# Editing a minibinder against ribosomal RNA large subunit methyltransferase H

The target is ribosomal RNA large subunit methyltransferase H from Pseudomonadota.

Target sequence: MKLRIISVGHKMPDWVQSACTEYTKRMPREMNVEIVEIKPDKRASGKNAEAVQEAEAKRILEAAGRDYLVALDEHGQEVTTLQLADKMRGWMESGRDVSLVIGGADGLHDSLKHKADWLWSLSKLTMPHGMVRVMLSEQLYRGLSVINNHPYHRE

Starting binder: HRKMTEAERREFDELHKEFVKLMVKLPRIADDGDADYEKLKEALFALLKQINALAYEVDDGEAFFKLRR

In silico complex, binder last:
């Protein structure tokens, strides 16, 4: 199965991408991680936030296809590392590919959030887009380390 | 909310770069069994708090993805 990080945003600097790779390179072939970049919609004159979100949601859903859909959202569920590991065990057992979505500057359209199989609150903090991508990559590896009983997750 | 000054932008960029540098070190320290793992986690949380405090006062939309409290 694959994990797709679908990120709405500009190309990240090389040092951000290198940090993401540090974590994604540690993911096994059975749970391989790829990053899919979605071009942000133009906020040309007259376009409101909802119109931007809707256009982005269409491209996100096209990229996600039939995947198990995880939306990163401030109002989503907060989880412990053990609870994240339990989610990831379920994904591995189902064999279903998973798309994890990071929205653009305006956030995610409500229609996408309603279609999501899981709303996940990664952090209550306001963070730059690059940091969210790095932290998501780290969290996936941390959850895997619980599954594999690897010392990385050790408290 | 107000616009970020050049000085604040430089501070934000430095904090962001430092956070990413520590994130790269985190799994490497665990691999080596280094006892400093907990110290590194504390440093990461401290940096994250500083970044969030600066971001809270300044709404620089293109620079921020809002996983709000």
């Amino acid at each position: 199965m694959k994990l797709r990080i679908i990120s709405v945003g500009h190309k990240m600097p090389d040092w951000v991408q290198s940090a993401c790779t540090e974590y994604t390179k540690r993911m096994p072939r059975e749970m391989n991680v790829e990053i899919v970049e979605i071009k942000p919609d133009k906020r040309a004159s007259g376009k409101n936030a909802e119109a931007v979100q809707e256009a982005e949601a269409k491209r996100i859903l096209e990229a996600a296809g039939r995947d198990y859909l995880v939306a990163l959202d401030e109002h989503g569920q907060e989880v412990t590392t053990l609870q994240l590991a339990d989610k990831m065990r379920g994904w591995m057992e189902s064999g279903r590919d998973v798309s994890l979505v990071i929205g653009g500057a305006d956030g995610l359209h409500d229609s996408l959030k309603h279609k999501a199989d899981w709303l996940w609150s990664l952090s209550k903090l306001t963070m730059p887009h690059g940091m969210v991508r790095v932290m998501l990559s780290e969290q996936l590896y941390r959850g895997l380390s619980v599954i594999n009983n690897h010392p990385y997750h050790r408290e | 909310h107000r616009k970020m000054t050049e000085a604040e932008r430089r501070e934000f960029d430095e904090l962001h770069k430092e956070f990413v540098k520590l994130m790269v070190k985190l799994p490497r320290i665990a691999d080596d069994g280094d006892a400093d793992y907990e110290k590194l986690k504390e440093a990461l949380f401290a940096l994250l708090k500083q970044i969030n405090a600066l971001a809270y006062e300044v709404d620089d939309g293109e620079a921020f993805f809002k996983l709000r409290r």

All structures and effects on binding here are a model's predictions, presumably reasonable but not measured.

## The first helix and the loop after it

Trial 1. What does A30K do to a binder loop position that rests against target Y152?

Prediction: The edit is expected to hurt, so the starting design remains the parent, the best design so far. The model cannot place the variant reliably. A long, charged side chain may fit poorly here.

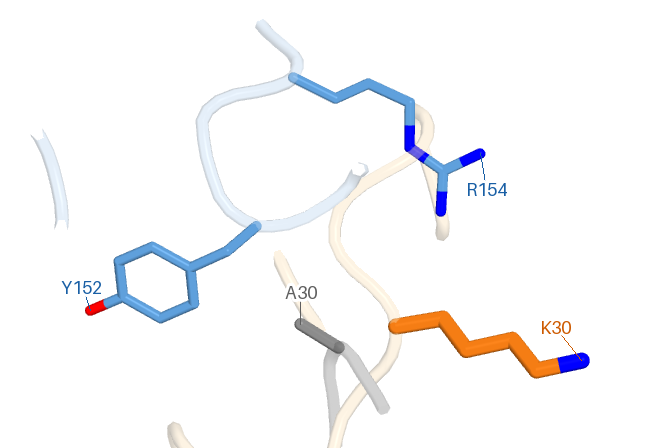
A30K overlaid on the parent's pose, with the old side chain gray, the new one orange, and target Y152 and R154 blue. In every panel, a dashed line is a polar contact in that particular model; the text follows the consensus of the predictions, so the two can differ.

Trial 2. In the binder's first helix, H16 touches target W15 and M131, and K17 also touches W15. How do H16K and K17R fare together?

Prediction: Predicted binding is stronger, and both edits carry forward. K16 now meets target P128, while R17 only grazes W15. Binder L48 also gains contact with target M135, and binder L67 with target S123. The interface may settle more snugly, but neither edit can be credited alone.

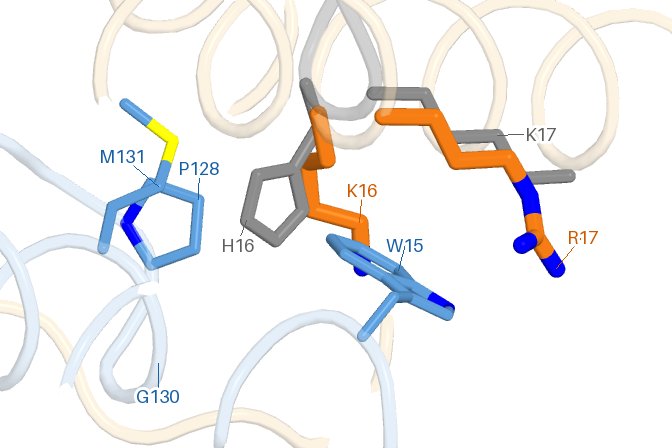
H16K and K17R beside target W15, P128 and M131.

Trial 3. Binder M23 lies against target Y23, V134 and E138, with a backbone hydrogen bond to that tyrosine. What happens with M23H?

Prediction: The variant is a far poorer predicted binder, with no dependable pose, and is dropped. A rigid, polar ring probably cannot fill this largely hydrophobic site as flexible methionine does.

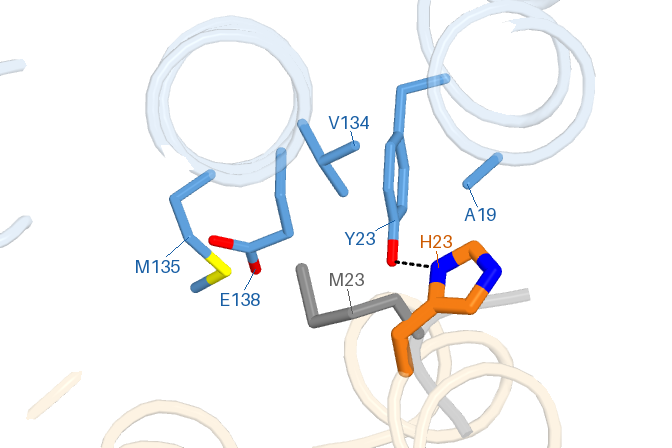
M23H among target Y23, V134, M135 and E138.

Trial 4. Binder V20 leans on target W15. What comes of removing its side chain with V20G?

Prediction: The edit is predicted to be helpful and is kept. G20 only brushes target W15 and A19. Binder F19 gains contact with target V134, while the L48 and L67 contacts added in trial 2 disappear. Glycine usually destabilizes a helix, but here it may let the helix sit closer to the target.

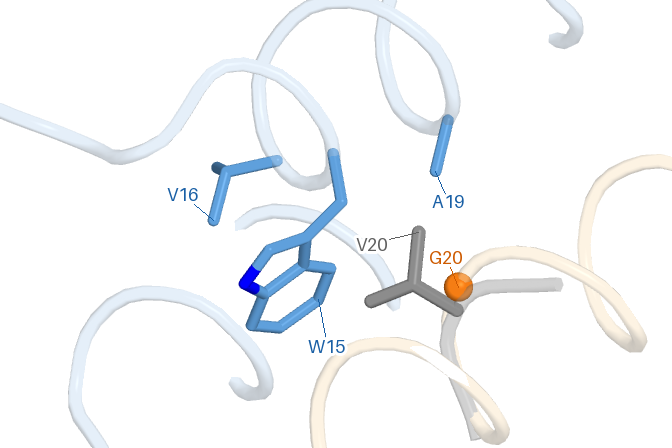
V20G near target W15, V16 and A19.

## Both helices and the tail

Trial 5. L48, in the binder's second helix, skims target L125, M127, M131 and M135, while R69 in the tail has no steady partner. What follows from L48K with R69Q?

Prediction: The pair is superior by the score and joins the parent. K48 lightly touches target L125, M127 and M131, Q69 grazes target E74, and binder A63 gains contact with target A105. These modest changes do not reveal which edit matters.

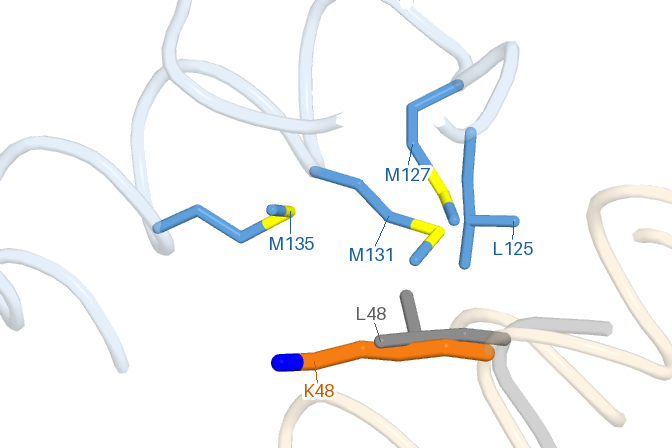
L48K facing target L125, M127, M131 and M135.

Trial 6. Binder G20 makes only glancing contact with target W15 and A19. What if G20Y puts an aromatic ring there?

Prediction: Predicted binding is much weaker, and glycine stays. No trustworthy pose emerges, consistent with there being little room at this position.

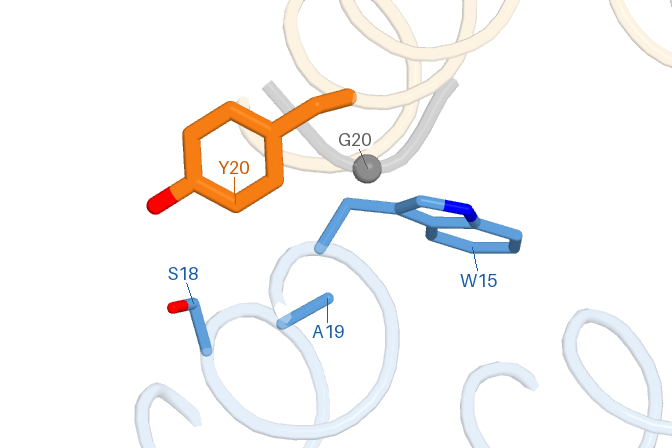
G20Y beside target W15, S18 and A19.

Trial 7. Binder R17 now rests on target W15, and binder K48 skims target L125, M127 and M131. How does R17W with K48L compare?

Prediction: The pair is expected to hurt badly and is discarded. W17 still meets target W15, L48 adds a light touch on target M135, and binder L67 loses target L122. Both new residues are more hydrophobic, but the contacts do not explain so large a drop.

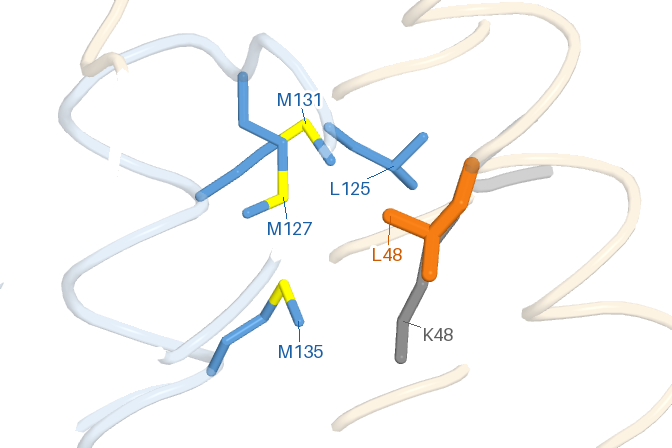
K48L with target L125, M127, M131 and M135.

## Around the loop between the helices

Trial 8. Binder P27 nestles among target E22, Y23, R26 and Y152, while K66 in the tail grazes target E74. What do P27Q and K66A do?

Prediction: The variant is far inferior by the score, and the parent stands. The model finds no convincing placement. Losing the well-surrounded proline seems the likelier cause, though the two edits are not separated.

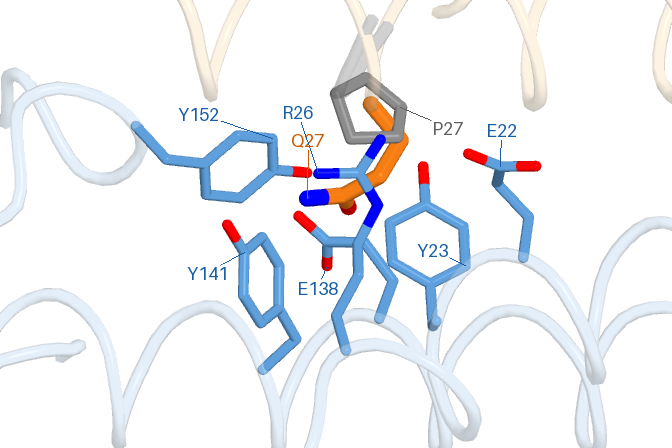
P27Q overlaid on the parent's pose, among target E22, Y23, R26 and Y152.

Trial 9. G33, in the binder's loop, just reaches target R154. What is the effect of G33D?

Prediction: The variant is a better predicted binder and becomes the parent. D33 itself still only brushes R154, but binder D34 forms a salt bridge with that arginine. Binder D31 gains a backbone hydrogen bond to R154 and contact with target P151, giving up its salt bridge to target R26. Binder A30 and L67 lose target Y152 and L122, respectively. Aspartate may act indirectly, reshaping the loop and making it more attractive to the positive R154.

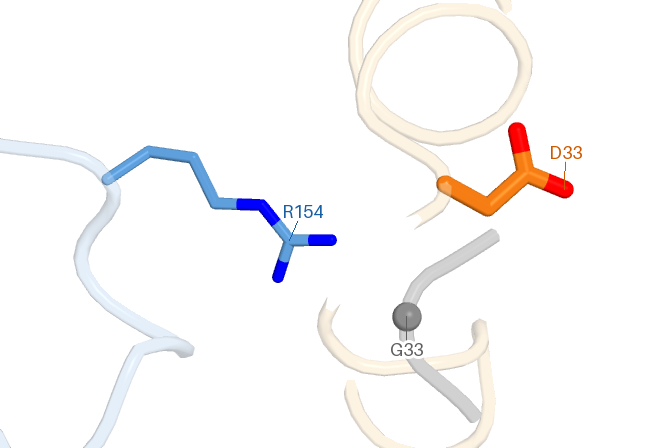
G33D near target R154, with the earlier binder overlaid on the new pose.

Trial 10. Binder P27 contacts target E22, Y23, R26 and Y152, whereas binder D32 has no lasting contact. What happens with P27A and D32M?

Prediction: The pair is predicted to be very harmful and is not kept. Of those four partners, A27 retains only Y23, adding a backbone hydrogen bond to it. Backbone hydrogen bonds to target R154 move from binder A30 and D31 to I29 and M32, suggesting that the loop slips into a less favorable arrangement.

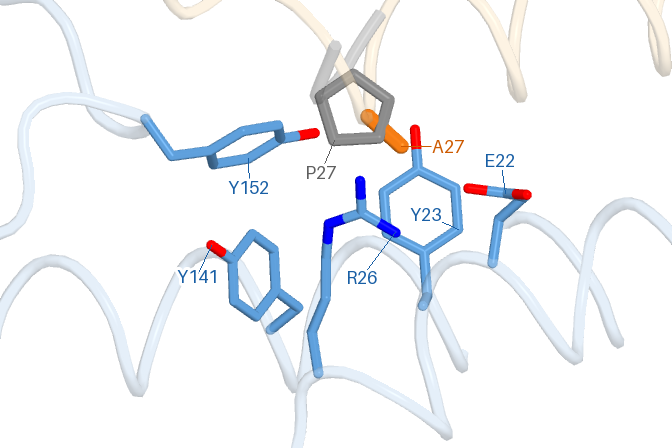
P27A among target E22, Y23, R26 and Y152.

## The helix faces and the tail

Trial 11. Binder R28 forms a salt bridge with target E22 but sits near the target's positive K25 and R26. Binder K48 rests on target M127. How do R28V and K48R fare?

Prediction: Predicted binding is weaker, so neither edit stays. V28 only grazes target E22 and R26, and R48 spreads light contacts around target M127. Binder D31 loses its hold on target P151 and R154. Losing the salt bridge may outweigh any relief from repulsion, though K48R could also contribute.

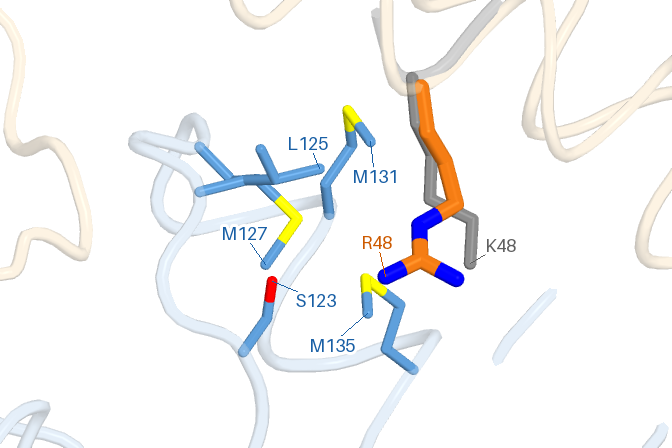
K48R facing target S123, L125, M127, M131 and M135.

Trial 12. Binder G20 brushes target W15 and A19, and binder L67 lies on target T126 and M127. What comes of G20F with L67S?

Prediction: This is a much poorer predicted binder and is set aside. The pose moves, with F20 against target W15, A19, M131 and V134, and S67 against target P128 and H129. Binder K16 loses W15, and binder F19 loses V134. The ring may gain its contacts by displacing the helix, although the tail edit could share the blame.

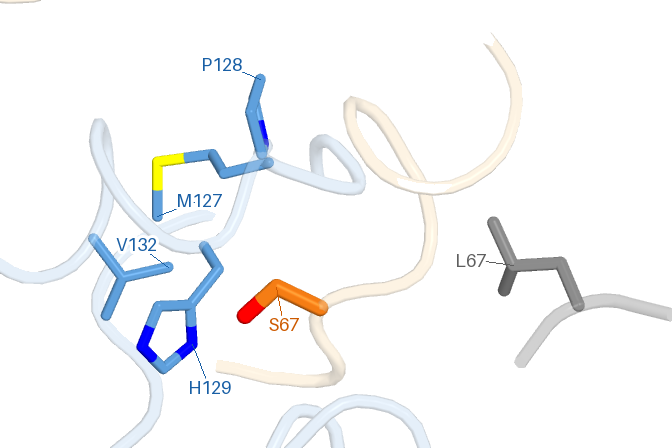
L67S near target M127, P128 and H129, with the earlier binder overlaid on the new pose.

Trial 13. Binder A43 has no regular contact with the target, while binder K48 touches target M127. What do A43Q and K48M change?

Prediction: The pair is inferior by the score and is dropped. M48 sits against target L125, M127 and M135, but binder P27 loses target E22, and binder D31 loses target P151 and R154. The added hydrophobic packing apparently does not repay the losses elsewhere.

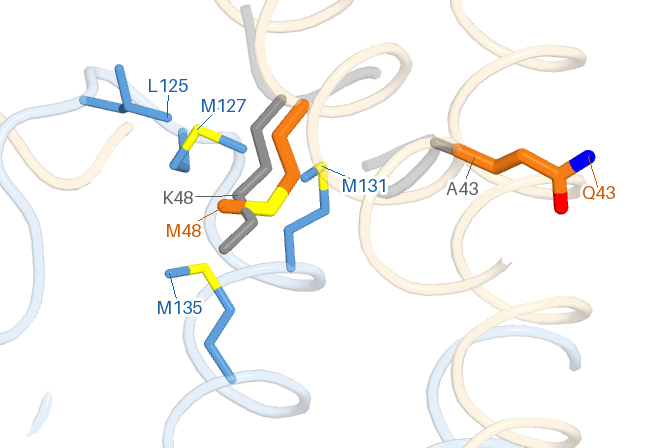
K48M and A43Q, shown with target L125, M127, M131 and M135.

## Along the first helix

Trial 14. With binder P27 surrounded by target E22, Y23, R26 and Y152, what does P27A do alone?

Prediction: It is expected to hurt, and proline stays. A27 keeps E22 and Y23 and makes backbone hydrogen bonds to Y23 and R26, but no longer meets Y152. Binder Y37 and D31 lose hydrogen bonds to target Y152 and R154, respectively. Proline's ring probably fills this site better. The drop is smaller than in trial 10, suggesting that D32M adds a cost there.

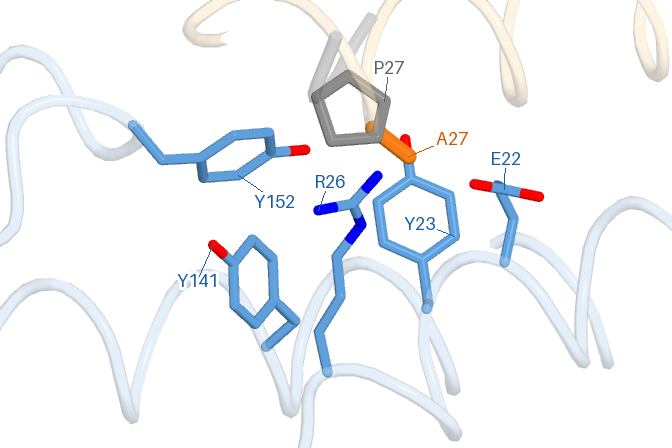
P27A beside target E22, Y23, R26 and Y152.

Trial 15. Binder G20 lightly touches target W15 and A19. How does the flexible, charged side chain of G20K fare?

Prediction: The edit is predicted to be very harmful and is rejected. The binder has no reliable pose. Since valine and tyrosine also trail glycine, size is the likely common problem.

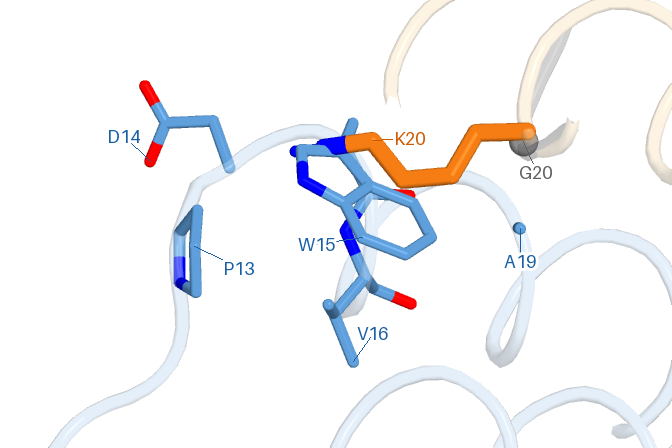
G20K overlaid on the parent's pose, near target D14, W15 and A19.

Trial 16. Binder P27 sits among target E22, Y23, R26 and Y152, and binder F64 rests on target P128. What happens with P27K and F64L?

Prediction: Predicted binding is far weaker, and the parent is unchanged. The variant's placement is uncertain. Lysine may crowd the proline site and repel target R26, but the effect of F64L cannot be separated out.

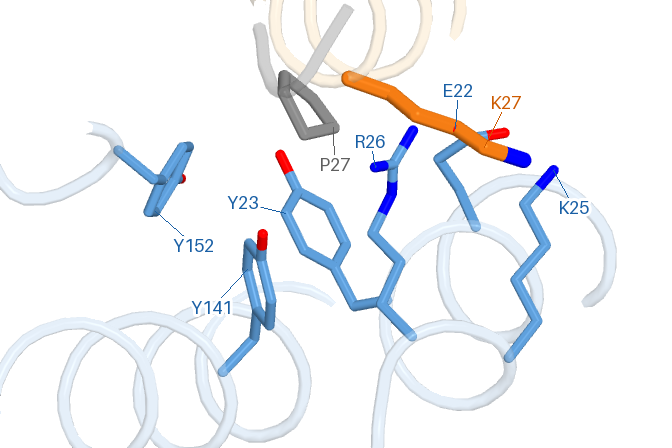
P27K overlaid on the parent's pose, among target E22, Y23, R26 and Y152.

## The whole interface

The best design carries H16K, K17R, V20G, G33D, L48K and R69Q. It is a far better predicted binder than the start, and its interface is modelled with confidence.

Final binder: HRKMTEAERREFDELKREFGKLMVKLPRIADDDDADYEKLKEALFALKKQINALAYEVDDGEAFFKLRQ

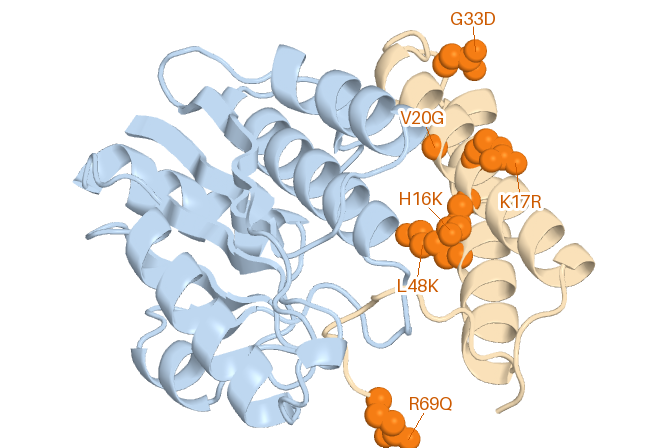
The final complex, with the target pale blue, the binder pale orange, and side chains that differ from the start as orange spheres.

Along the binder's first helix, the predictions favor close fit over bulk: glycine at 20 beside target W15, flexible methionine at 23 against target Y23 and V134, and compact proline at 27 by target Y152. Binder F12 and F19, never edited, add aromatic packing around target P128 and M131. K16 and R17 are favored as a pair, and R28 supplies a salt bridge to target E22.

Beyond that helix, the predictions favor alanine over lysine at 30 and an acidic stretch, including D33, facing target R154. Lysine appears preferable at 48, although that position only ever changes alongside another. In the tail, F64 and L67 provide hydrophobic contacts, and F65 pairs its backbone with that of target M127.

The clearest things to avoid, by these predictions, are large side chains at binder position 20, histidine at 23 and replacing the proline at 27.